Designing an antibody against a transketolase-like pyrimidine-binding domain-containing protein

Target sequence (its residues carry no prefix): MMSHTNTQRHNSRARFFQGLIKLAEKDSSIILLTNDVGYSFVEKFAQLYPKQFLNCGIMEQTITGIAAGLALAGKKPYYYSMIPFVIMRNYEQLRNDILLQGLNVKLVAVQGGESYKFLGESHNMVCDDEDIKLLTHLPVDIYIPGEEGDVVEKTVEATYNIQKPAYIRL

Starting antibody Fv, with the heavy (H:) and light (L:) chains each numbered sequentially: VH: EVQLVESGGGLVQPGGSLRLSCAASGFKLTVPAIHWVRQAPGKGLEWVASINPRLDSTSYADSVKGRFTISADTSKNTAYLQMNSLRAEDTAVYYCARSLTILRRSYYFDYWGQGTLVTVSS VL: DIQMTQSPSSLSASVGDRVTITCRASQSIYTDLAWYQQKPGKAPKLLIYSADVLESGVPSRFSGSRSGTDFTLTISSLQPEDFATYYCQQDSSNSATFGQGTKVEIK

Backbone model:
């Protein structure tokens, strides 16, 4: 009965958040933090688990400090936003408050305007690994799971189980 | 599903060259890091080389530096190991393996190919 | 380079036995250690990552633990399919290093 093998079309963001939602059902210590990024996956998480969701507005440095405090208190914070807001506007706080202390914070980042018009004139998005280069000398595990195979689901599982800082670019 | 298929092994004389291929399917090669790990007959596992195609970053074991070159062709979803100046002690099964992280550190290998045998002998 | 010293090099055990294999790192690697199983003629298979996290699909009789630079793989009740060679591997540095392996044989 393999005749209808559906190659599941996957948006890595959707699959990541589906996994996170399943984990949050069984683990109330998962806290999703965002800086006013209104996308359907974030809204679904907030609807299902309102006590595990914090929208902190446009205050990236403060969100980074809140995430560090939550991790110190034994929670499992996931900071979700666009790349500049997750690792650039807050770089000093990220470096000092989370990464150098080895705190269990998951940094979940997306490219803004990512839809890259693949013939795109979105070339600044395709060739830009600035985020990775900024992080290579810091104590953080880096994941870019892509969309094919089982890599997204394995990334959700691995980063949840490994009690260390991780950067996940979706 | 996720597969790694090595090819290009064979018999070669000392001082010769050989190029191994690792064809990946079920994921894009640009996403994780790709590694070569070898195992001499009756011996343990030895890491040989790693490539992160996204960072254009490579690393090598001391035993192969200057003789081996790891590379990737992302358009063919294939990694390569160019082996030059081969020696008898390079005789081994060569495995291709994947890691989820793309940093040079924190590599563990969640998928392995079945290996290709390289024999260096007169 | 970080060296991994694995012991014992081999052991004999019966089905149902509790088996313990150890690895010692030459310096601190935190939890950056994986365990692999290899059967004759086959590629290695990941069992455990991050010292104590079980890979999906691996039976729960396998477990890992860490005390400082000492790492342990335990098989709580050995099964016939568990007779194999086991390797530890550090993933903390910019090079990967394996232990020399432990062969688990039928007594």
């Amino acid at each position: 009965m393999m005749s209808h093998t559906n190659t599941q079309r996957h948006n890595s963001r959707a699959r990541f958040f589906q996994g996170l939602i399943k984990l949050a059902e069984k683990d109330s210590s998962i806290i999703l933090l965002t800086n006013d990024v209104g996308y359907s996956f974030v809204e679904k998480f907030a609807q299902l688990y309102p006590k595990q969701f914090l929208n902190c507005g446009i205050m990236e440095q403060t969100i980074t400090g809140i995430a560090a405090g939550l991790a110190l208190a034994g929670k499992k914070p996931y900071y979700y936003s666009m790349i500049p807001f997750v690792i650039m506007r807050n770089y000093e706080q990220l470096r000092n408050d989370i990464l150098l202390q080895g705190l269990n914070v998951k940094l979940v980042a997306v490219q803004g305007g990512e839809s890259y018009k693949f013939l795109g004139e979105s070339h600044n998005m395709v060739c830009d690994d600035e985020d990775i280069k900024l992080l290579t000398h810091l104590p953080v595990d880096i994941y870019i799971p892509g969309e094919e195979g089982d890599v997204v689901e394995k990334t959700v599982e691995a980063t949840y189980n490994i009690q260390k800082p991780a950067y996940i670019r979706l | 599903e996720v597969q790694l298929v090595e090819s290009g092994g064979g018999l070669v004389q000392p001082g010769g060259s050989l190029r191994l291929s690792c064809a990946a399917s079920g994921f894009k090669l640009t996403v994780p890091a790709i590694h070569w790990v070898r195992q001499a007959p009756g011996k343990g596992l030895e890491w040989v080389a790693s490539i992160n195609p996204r960072l254009d970053s490579t690393s090598y074991a001391d035993s192969v530096k200057g003789r081996f070159t790891i590379s990737a062709d992302t358009s063919k979803n294939t990694a390569y190991l160019q082996m030059n100046s081969l020696r008898a002690e390079d005789t081994a099964v060569y495995y291709c393996a994947r890691s989820l992280t793309i940093l040079r550190r924190s590599y563990y290998f969640d998928y392995w190919g079945q290996g290709t045998l390289v024999t260096v002998s007169s | 380079d970080i060296q991994m010293t694995q012991s014992p090099s081999s052991l004999s055990a019966s089905v149902g036995d509790r088996v313990t294999i150890t690895c010692r790192a030459s310096q601190s690697i935190y939890t950056d250690l994986a365990w692999y199983q290899q059967k004759p003629g086959k590629a290695p298979k990941l069992l455990i990552y991050s010292a104590d996290v079980l890979e999906s699909g691996v039976p729960s009789r396998f477990s890992g633990s860490r005390s400082g630079t000492d790492f342990t793989l335990t098989i709580s009740s050995l099964q016939p399919e568990d007779f194999a060679t086991y390797y530890c591997q550090q993933d903390s540095s910019n090079s990967a290093t394996f232990g020399q392996g432990t062969k688990v044989e039928i007594k």

Every structure and binding outcome here was computed, and nothing was measured in the laboratory.

The first variant was H:L103R, in CDR-H3, where the leucine packed against Thr136 and Ile142. The swap was predicted to be tolerated but no improvement, so the starting design stayed. The arginine lay against Val140 and hydrogen-bonded to the backbones of Leu138 and Val140. Exposed carbonyls suit a long hydrogen-bond donor, and these bonds may have offset the lost packing.

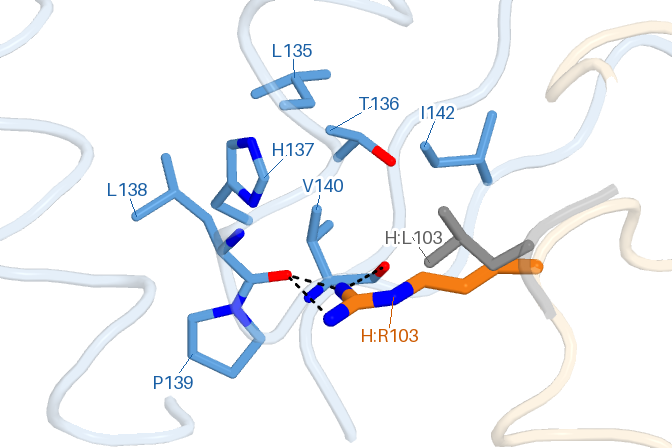
H:L103R near Thr136, Leu138, Val140 and Ile142, with the old side chain gray, the new one orange and target residues blue. The close-ups each come from a single predicted structure, whose polar contacts are dashed; the text goes by what most predictions agree on, which may be fewer bonds.

L:Y49S changed a framework tyrosine that rested on Ala158 and Ile162. By the model, this variant was far less likely to bind, and it was dropped. Serine made no lasting contact, and H:Asp110 also stopped packing against Lys154. The broad ring probably covered a hydrophobic patch that a short, polar side chain could not reach.

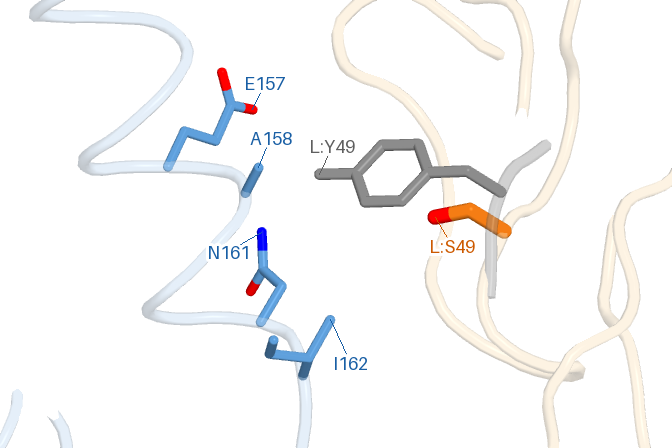
L:Y49S beside target Ala158, Asn161 and Ile162.

H:R104G replaced a CDR-H3 arginine that had no stable contact with the target. The swap was predicted to be advantageous, and this became the best design so far. Glycine only grazed Val140 and Asp141, but its neighbors gained backbone hydrogen bonds, H:Leu103 with Ile142 and H:Arg105 with Asp141. Glycine allows backbone angles that other residues disfavor, which may have let the loop settle along the target's strand.

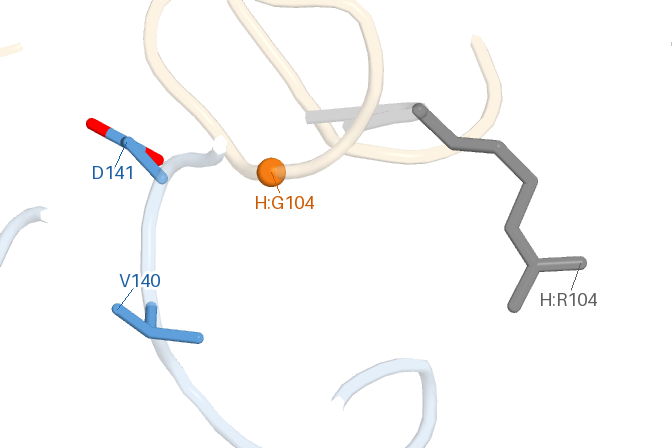
H:R104G near Val140 and Asp141, with the old binder laid onto the new pose.

The next variant was H:R54N + L:Y49H. In CDR-H2, H:Arg54 packed against Asp129 and Ile144 and formed a salt bridge with Asp129, though it lay near the like-charged Arg169. L:Tyr49 covered Ala158 and Ile162. The pair was predicted to be severely damaging and was discarded. Histidine kept the tyrosine's partners, while asparagine lost the salt bridge and merely brushed Ile132 and Ile144. H:Val31 also lost contact with Val151. Either the shorter side chain at H:54 or the smaller, more polar ring at L:49 could have been responsible.

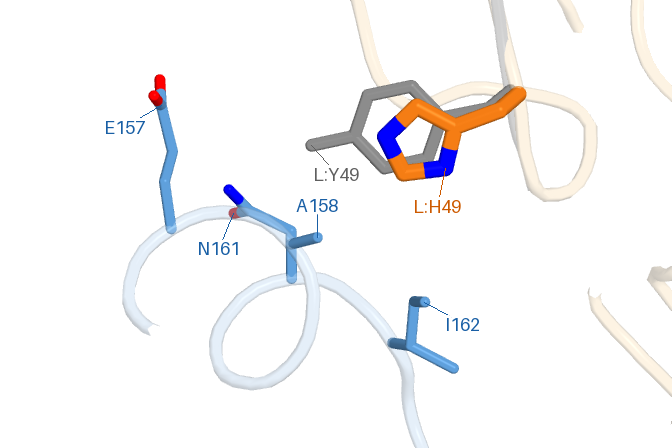
L:Y49H beside target Ala158, Asn161 and Ile162.

H:F27Y added a hydroxyl to a CDR-H1 phenylalanine whose backbone hydrogen-bonded to Glu148. The model found it about as likely to bind as the best design so far, which was retained. Tyrosine only skimmed Glu148. H:Val31 traded Val151 for Ile144, which H:Arg54 no longer packed against. The contacts seem to have been rearranged without net gain.

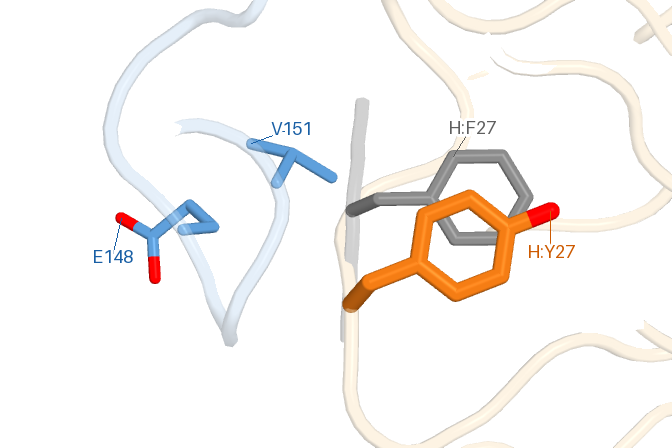
H:F27Y near target Glu148 and Val151.

In H:T101V + L:V53H, the CDR-H3 threonine had packed against Asp141 and Tyr143, and the CDR-L2 valine against Asn161. Both swaps together were predicted to be tolerated, and neither was adopted. Valine, nearly the same shape as threonine, kept the same partners, suggesting that shape mattered more than the hydroxyl. Histidine stayed on Asn161 and hydrogen-bonded to its backbone, and L:Tyr49 also reached Asn161, without evident benefit.

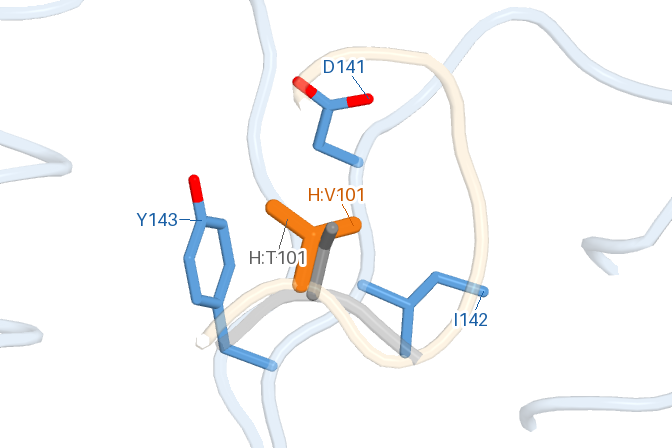
H:T101V against target Asp141, Ile142 and Tyr143.

H:L103K + H:Y108R put two positive charges into CDR-H3. The leucine had packed on Thr136 and Ile142 and paired its backbone with Ile142, while the tyrosine only grazed Ala158 and Ile162. This variant was less likely to bind, by the model, and was set aside. Lysine kept the packing and hydrogen-bonded to the backbones of Thr136 and Leu138, but the pairing with Ile142 disappeared. Arginine made only glancing contacts, and packing on Val151 and Ile144 was lost elsewhere. Since arginine had been tolerated at H:103, charge there alone was an unconvincing explanation. The lost pairing or the swap at H:108 may have mattered more.

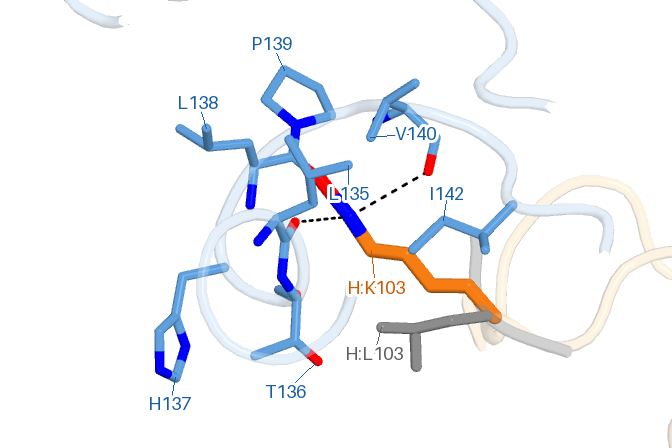
H:L103K near target Thr136, Leu138 and Ile142.

H:L100S + L:Y30S changed a CDR-H3 leucine lying against Tyr143 and Lys154 and a CDR-L1 tyrosine lying against Lys164. Heavy damage was predicted, and the variant was rejected. Neither serine held on to the target, and H:Val31 and H:Arg54 lost packing too. A lysine's hydrocarbon stem offers a surface for nonpolar side chains, and serine was probably too small to use it. The share of each swap could not be separated.

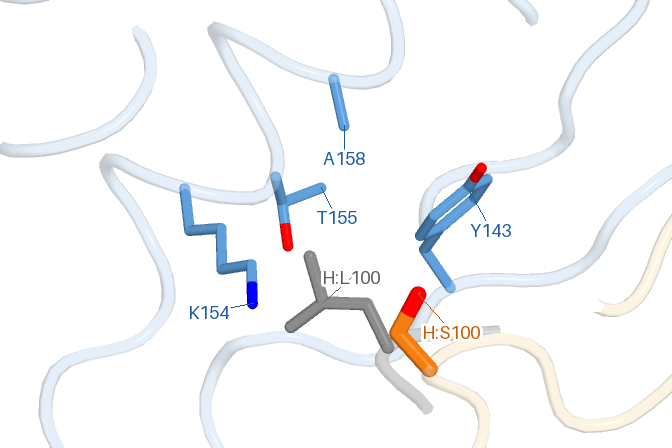
H:L100S near target Tyr143, Lys154 and Ala158.

H:V31S + H:L103H followed. The CDR-H1 valine touched Pro145 and Val151, and the leucine still lay on Thr136 and Ile142. By the model, the variant was more likely to bind, and both swaps were carried forward. Histidine preserved the leucine's packing and its backbone pairing with Ile142, and added a hydrogen bond to the backbone of Thr136. Serine kept only Pro145, and H:Arg54 slipped off Ile144. A ring able both to pack and to donate a hydrogen bond plausibly suited this site, although neither swap was tested alone.

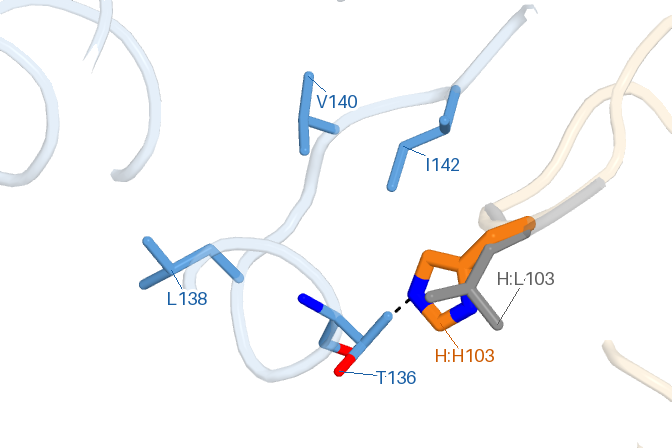
H:L103H near target Thr136, Val140 and Ile142.

H:Y108Q altered the CDR-H3 tyrosine that only brushed Ala158 and Ile162. It was predicted to be neutral and was not kept. Glutamine touched the same residues just as lightly, so this ring apparently contributed little, unlike that of L:Tyr49 on the same patch.

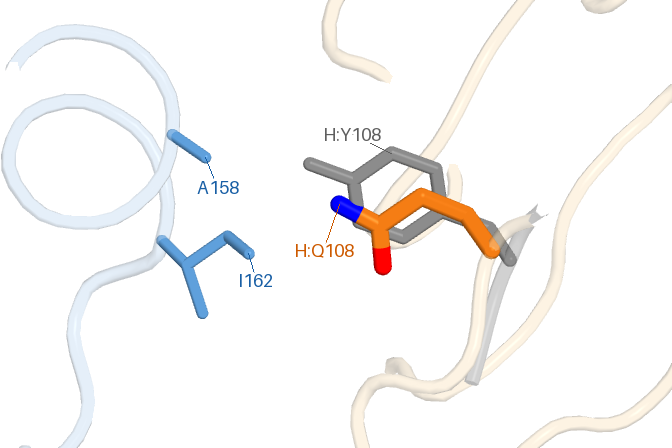
H:Y108Q near target Ala158 and Ile162.

H:P32V + H:R105G replaced a CDR-H1 proline that grazed Val151 and a CDR-H3 arginine whose backbone hydrogen-bonded to Asp141 while its charge sat near Lys164. The combination was predicted to be advantageous and became the best design so far. Valine still only grazed Val151, and glycine kept the backbone bond. Elsewhere, H:Ser31 and L:Tyr30 gained hydrogen bonds to the backbones of Gly146 and Gln163, respectively, and H:Arg54 returned to Ile144. Relief of repulsion from Lys164 could explain the gain, as could freeing CDR-H1 from the proline's constraint.

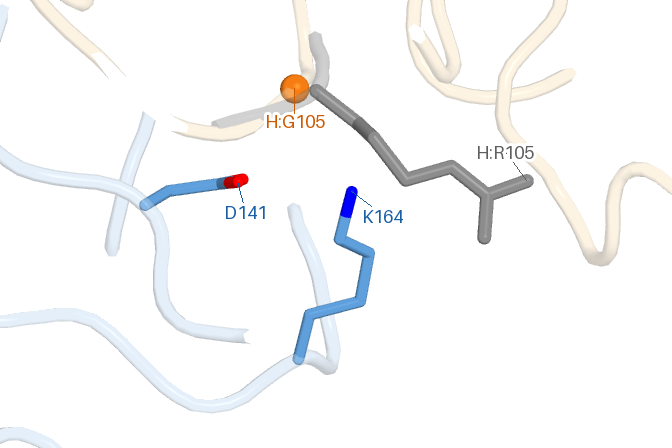
H:R105G near target Asp141 and Lys164.

In H:L55P + H:L100I, the CDR-H2 leucine had touched Ile132, and the CDR-H3 leucine Tyr143 and Lys154. The model saw little change in the likelihood of binding, so both leucines stayed. Proline and isoleucine kept those partners and added Thr136 and Val151, respectively. H:Thr101 gained a hydrogen bond to Tyr143, H:Ser31 shifted its bond from Gly146 to Pro145, and H:Asp110 stopped packing on Lys154. Preserving nonpolar bulk was probably enough at both sites.

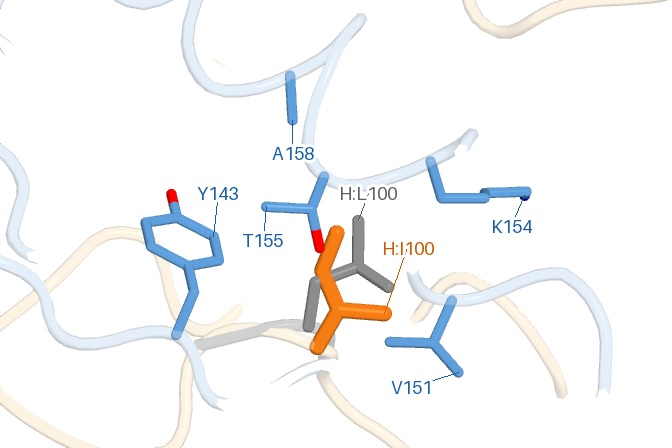
H:L100I among target Tyr143, Val151 and Lys154.

H:S31K + H:G104Y enlarged two small residues. The serine packed on Pro145 and bonded to the backbone of Gly146, and the glycine lightly touched Val140 and Asp141. Predicted to be damaging, the pair was not carried forward. Lysine lay on Ile144 and Gly146, and tyrosine on Pro139 and Val140. H:His103 gained a bond to Leu138 but lost its backbone pairing with Ile142. The salt bridge from H:Lys28 to Glu148 and the bond from L:Tyr30 to Gln163 also went. Added bulk at either site may have displaced the loops.

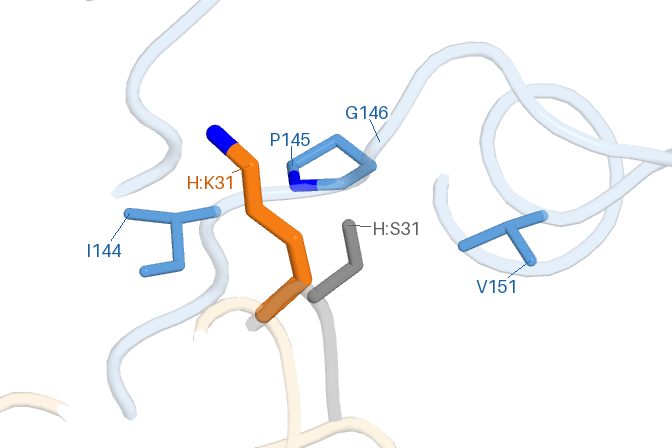
H:S31K near target Ile144, Pro145 and Gly146.

L:Y30K changed the tyrosine that packed on Lys164 and hydrogen-bonded to the backbone of Gln163. The swap was predicted to be tolerated, though it was not adopted. Lysine formed no persistent contact, so the tyrosine's interactions appeared dispensable. In hindsight, this pointed toward H:L100S as the costlier of the paired serine swaps, without proving it.

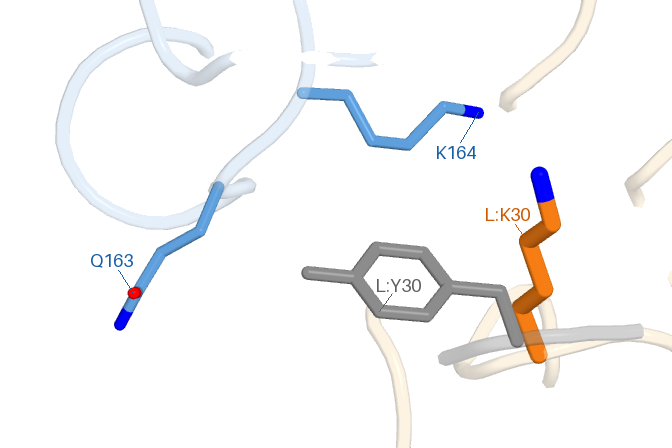
L:Y30K near target Gln163 and Lys164.

H:G26Y placed a ring on a CDR-H1 glycine whose backbone hydrogen-bonded with that of Gly149. The variant was no more or less likely to bind, by the model, and glycine remained. Tyrosine kept the bond and added no contact, as might be expected where only the main chain engages the target.

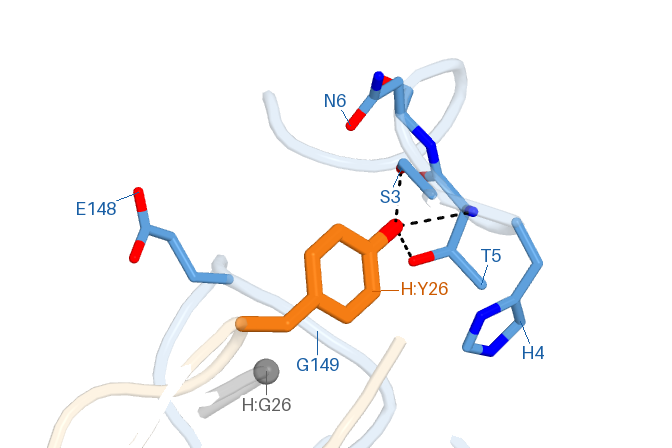
H:G26Y near target Glu148, Gly149 and residues Ser3 to Asn6.

H:S31V + H:I102K changed the serine at Pro145 and Gly146, along with a CDR-H3 isoleucine that packed on Ile142 and Ile144 and paired its backbone with Ile142. The model rated this variant less likely to bind, and it was dropped. Valine regained Val151 but lacked the bond to Gly146. Lysine left both target isoleucines for Asp141 and Tyr143, forming a salt bridge with Asp141 and losing the backbone pairing. H:Gly26, H:Arg54 and H:Thr101 also lost contacts. The salt bridge was probably a poor exchange for hydrophobic packing and strand pairing, though the valine may have contributed.

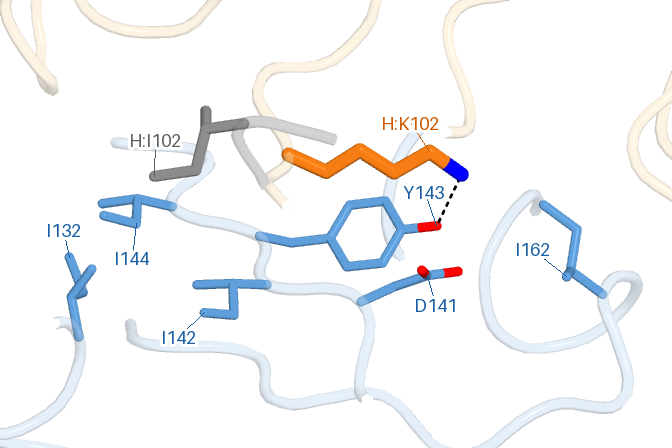
H:I102K near target Asp141, Ile142, Tyr143 and Ile144.

H:R54W + H:G105Q replaced the arginine that packed on Asp129 and Ile144 and formed a salt bridge with Asp129, and the glycine whose backbone bonded to Asp141. The pair was predicted to be tolerated, leaving the best design so far unchanged. Tryptophan packed on Asp128, Ile132 and Ile144, and uncharged glutamine kept the backbone bond. H:Ser31, H:Leu55 and H:Thr101 gained contacts, while L:Tyr30 lost its bond to Gln163. Broad packing, with no charge near Arg169, may have compensated for the missing salt bridge.

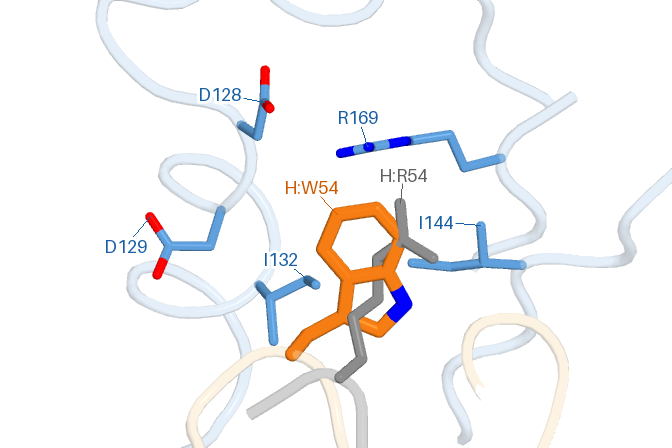
H:R54W near target Asp128, Asp129, Ile132, Ile144 and Arg169.

The best design overall carried H:V31S + H:P32V + H:L103H + H:R104G + H:R105G. By the model, it was far more likely to bind than the starting antibody, and its interface was predicted with confidence.

Final sequence: VH: EVQLVESGGGLVQPGGSLRLSCAASGFKLTSVAIHWVRQAPGKGLEWVASINPRLDSTSYADSVKGRFTISADTSKNTAYLQMNSLRAEDTAVYYCARSLTIHGGSYYFDYWGQGTLVTVSS VL: DIQMTQSPSSLSASVGDRVTITCRASQSIYTDLAWYQQKPGKAPKLLIYSADVLESGVPSRFSGSRSGTDFTLTISSLQPEDFATYYCQQDSSNSATFGQGTKVEIK

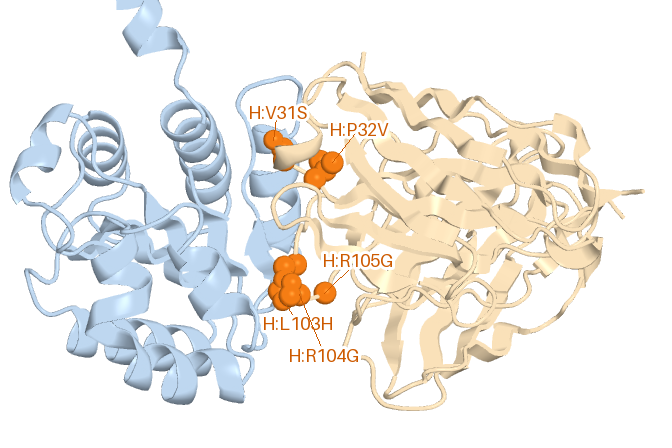
The whole final complex, with the target pale blue, the binder pale orange and side chains that differ from the start shown as orange spheres.

The predictions favored a CDR-H3 that lay along the target strand from Asp141 to Tyr143 and paired its backbone with Ile142. That arrangement went with a hydrophobic side chain at H:102, nonpolar bulk at H:100, and threonine or valine at H:101. The best design had histidine at H:103 to pack and hydrogen-bond, glycine at H:104, which was the only gain traced to a single swap, and an uncharged residue at H:105 near Lys164.

Around this core, the predictions favored tyrosine at L:49 over Ala158 and Ile162, a large side chain at H:54 beside Ile144, and a small one at H:31. Salt bridges from H:Lys28 to Glu148, H:Arg98 to Asp150, H:Asp110 and L:Glu55 to Lys154, and L:Asp32 to Lys164 completed the interface, although those residues were never varied. H:26, H:108 and L:30 each accepted a very different side chain. The clearest thing to avoid was shrinking L:49 to serine. Paired swaps also argued, less directly, against serine at H:100, lysine at H:102, and bulk at H:31 or H:104, especially where new side-chain contacts came at the expense of backbone pairing with Ile142.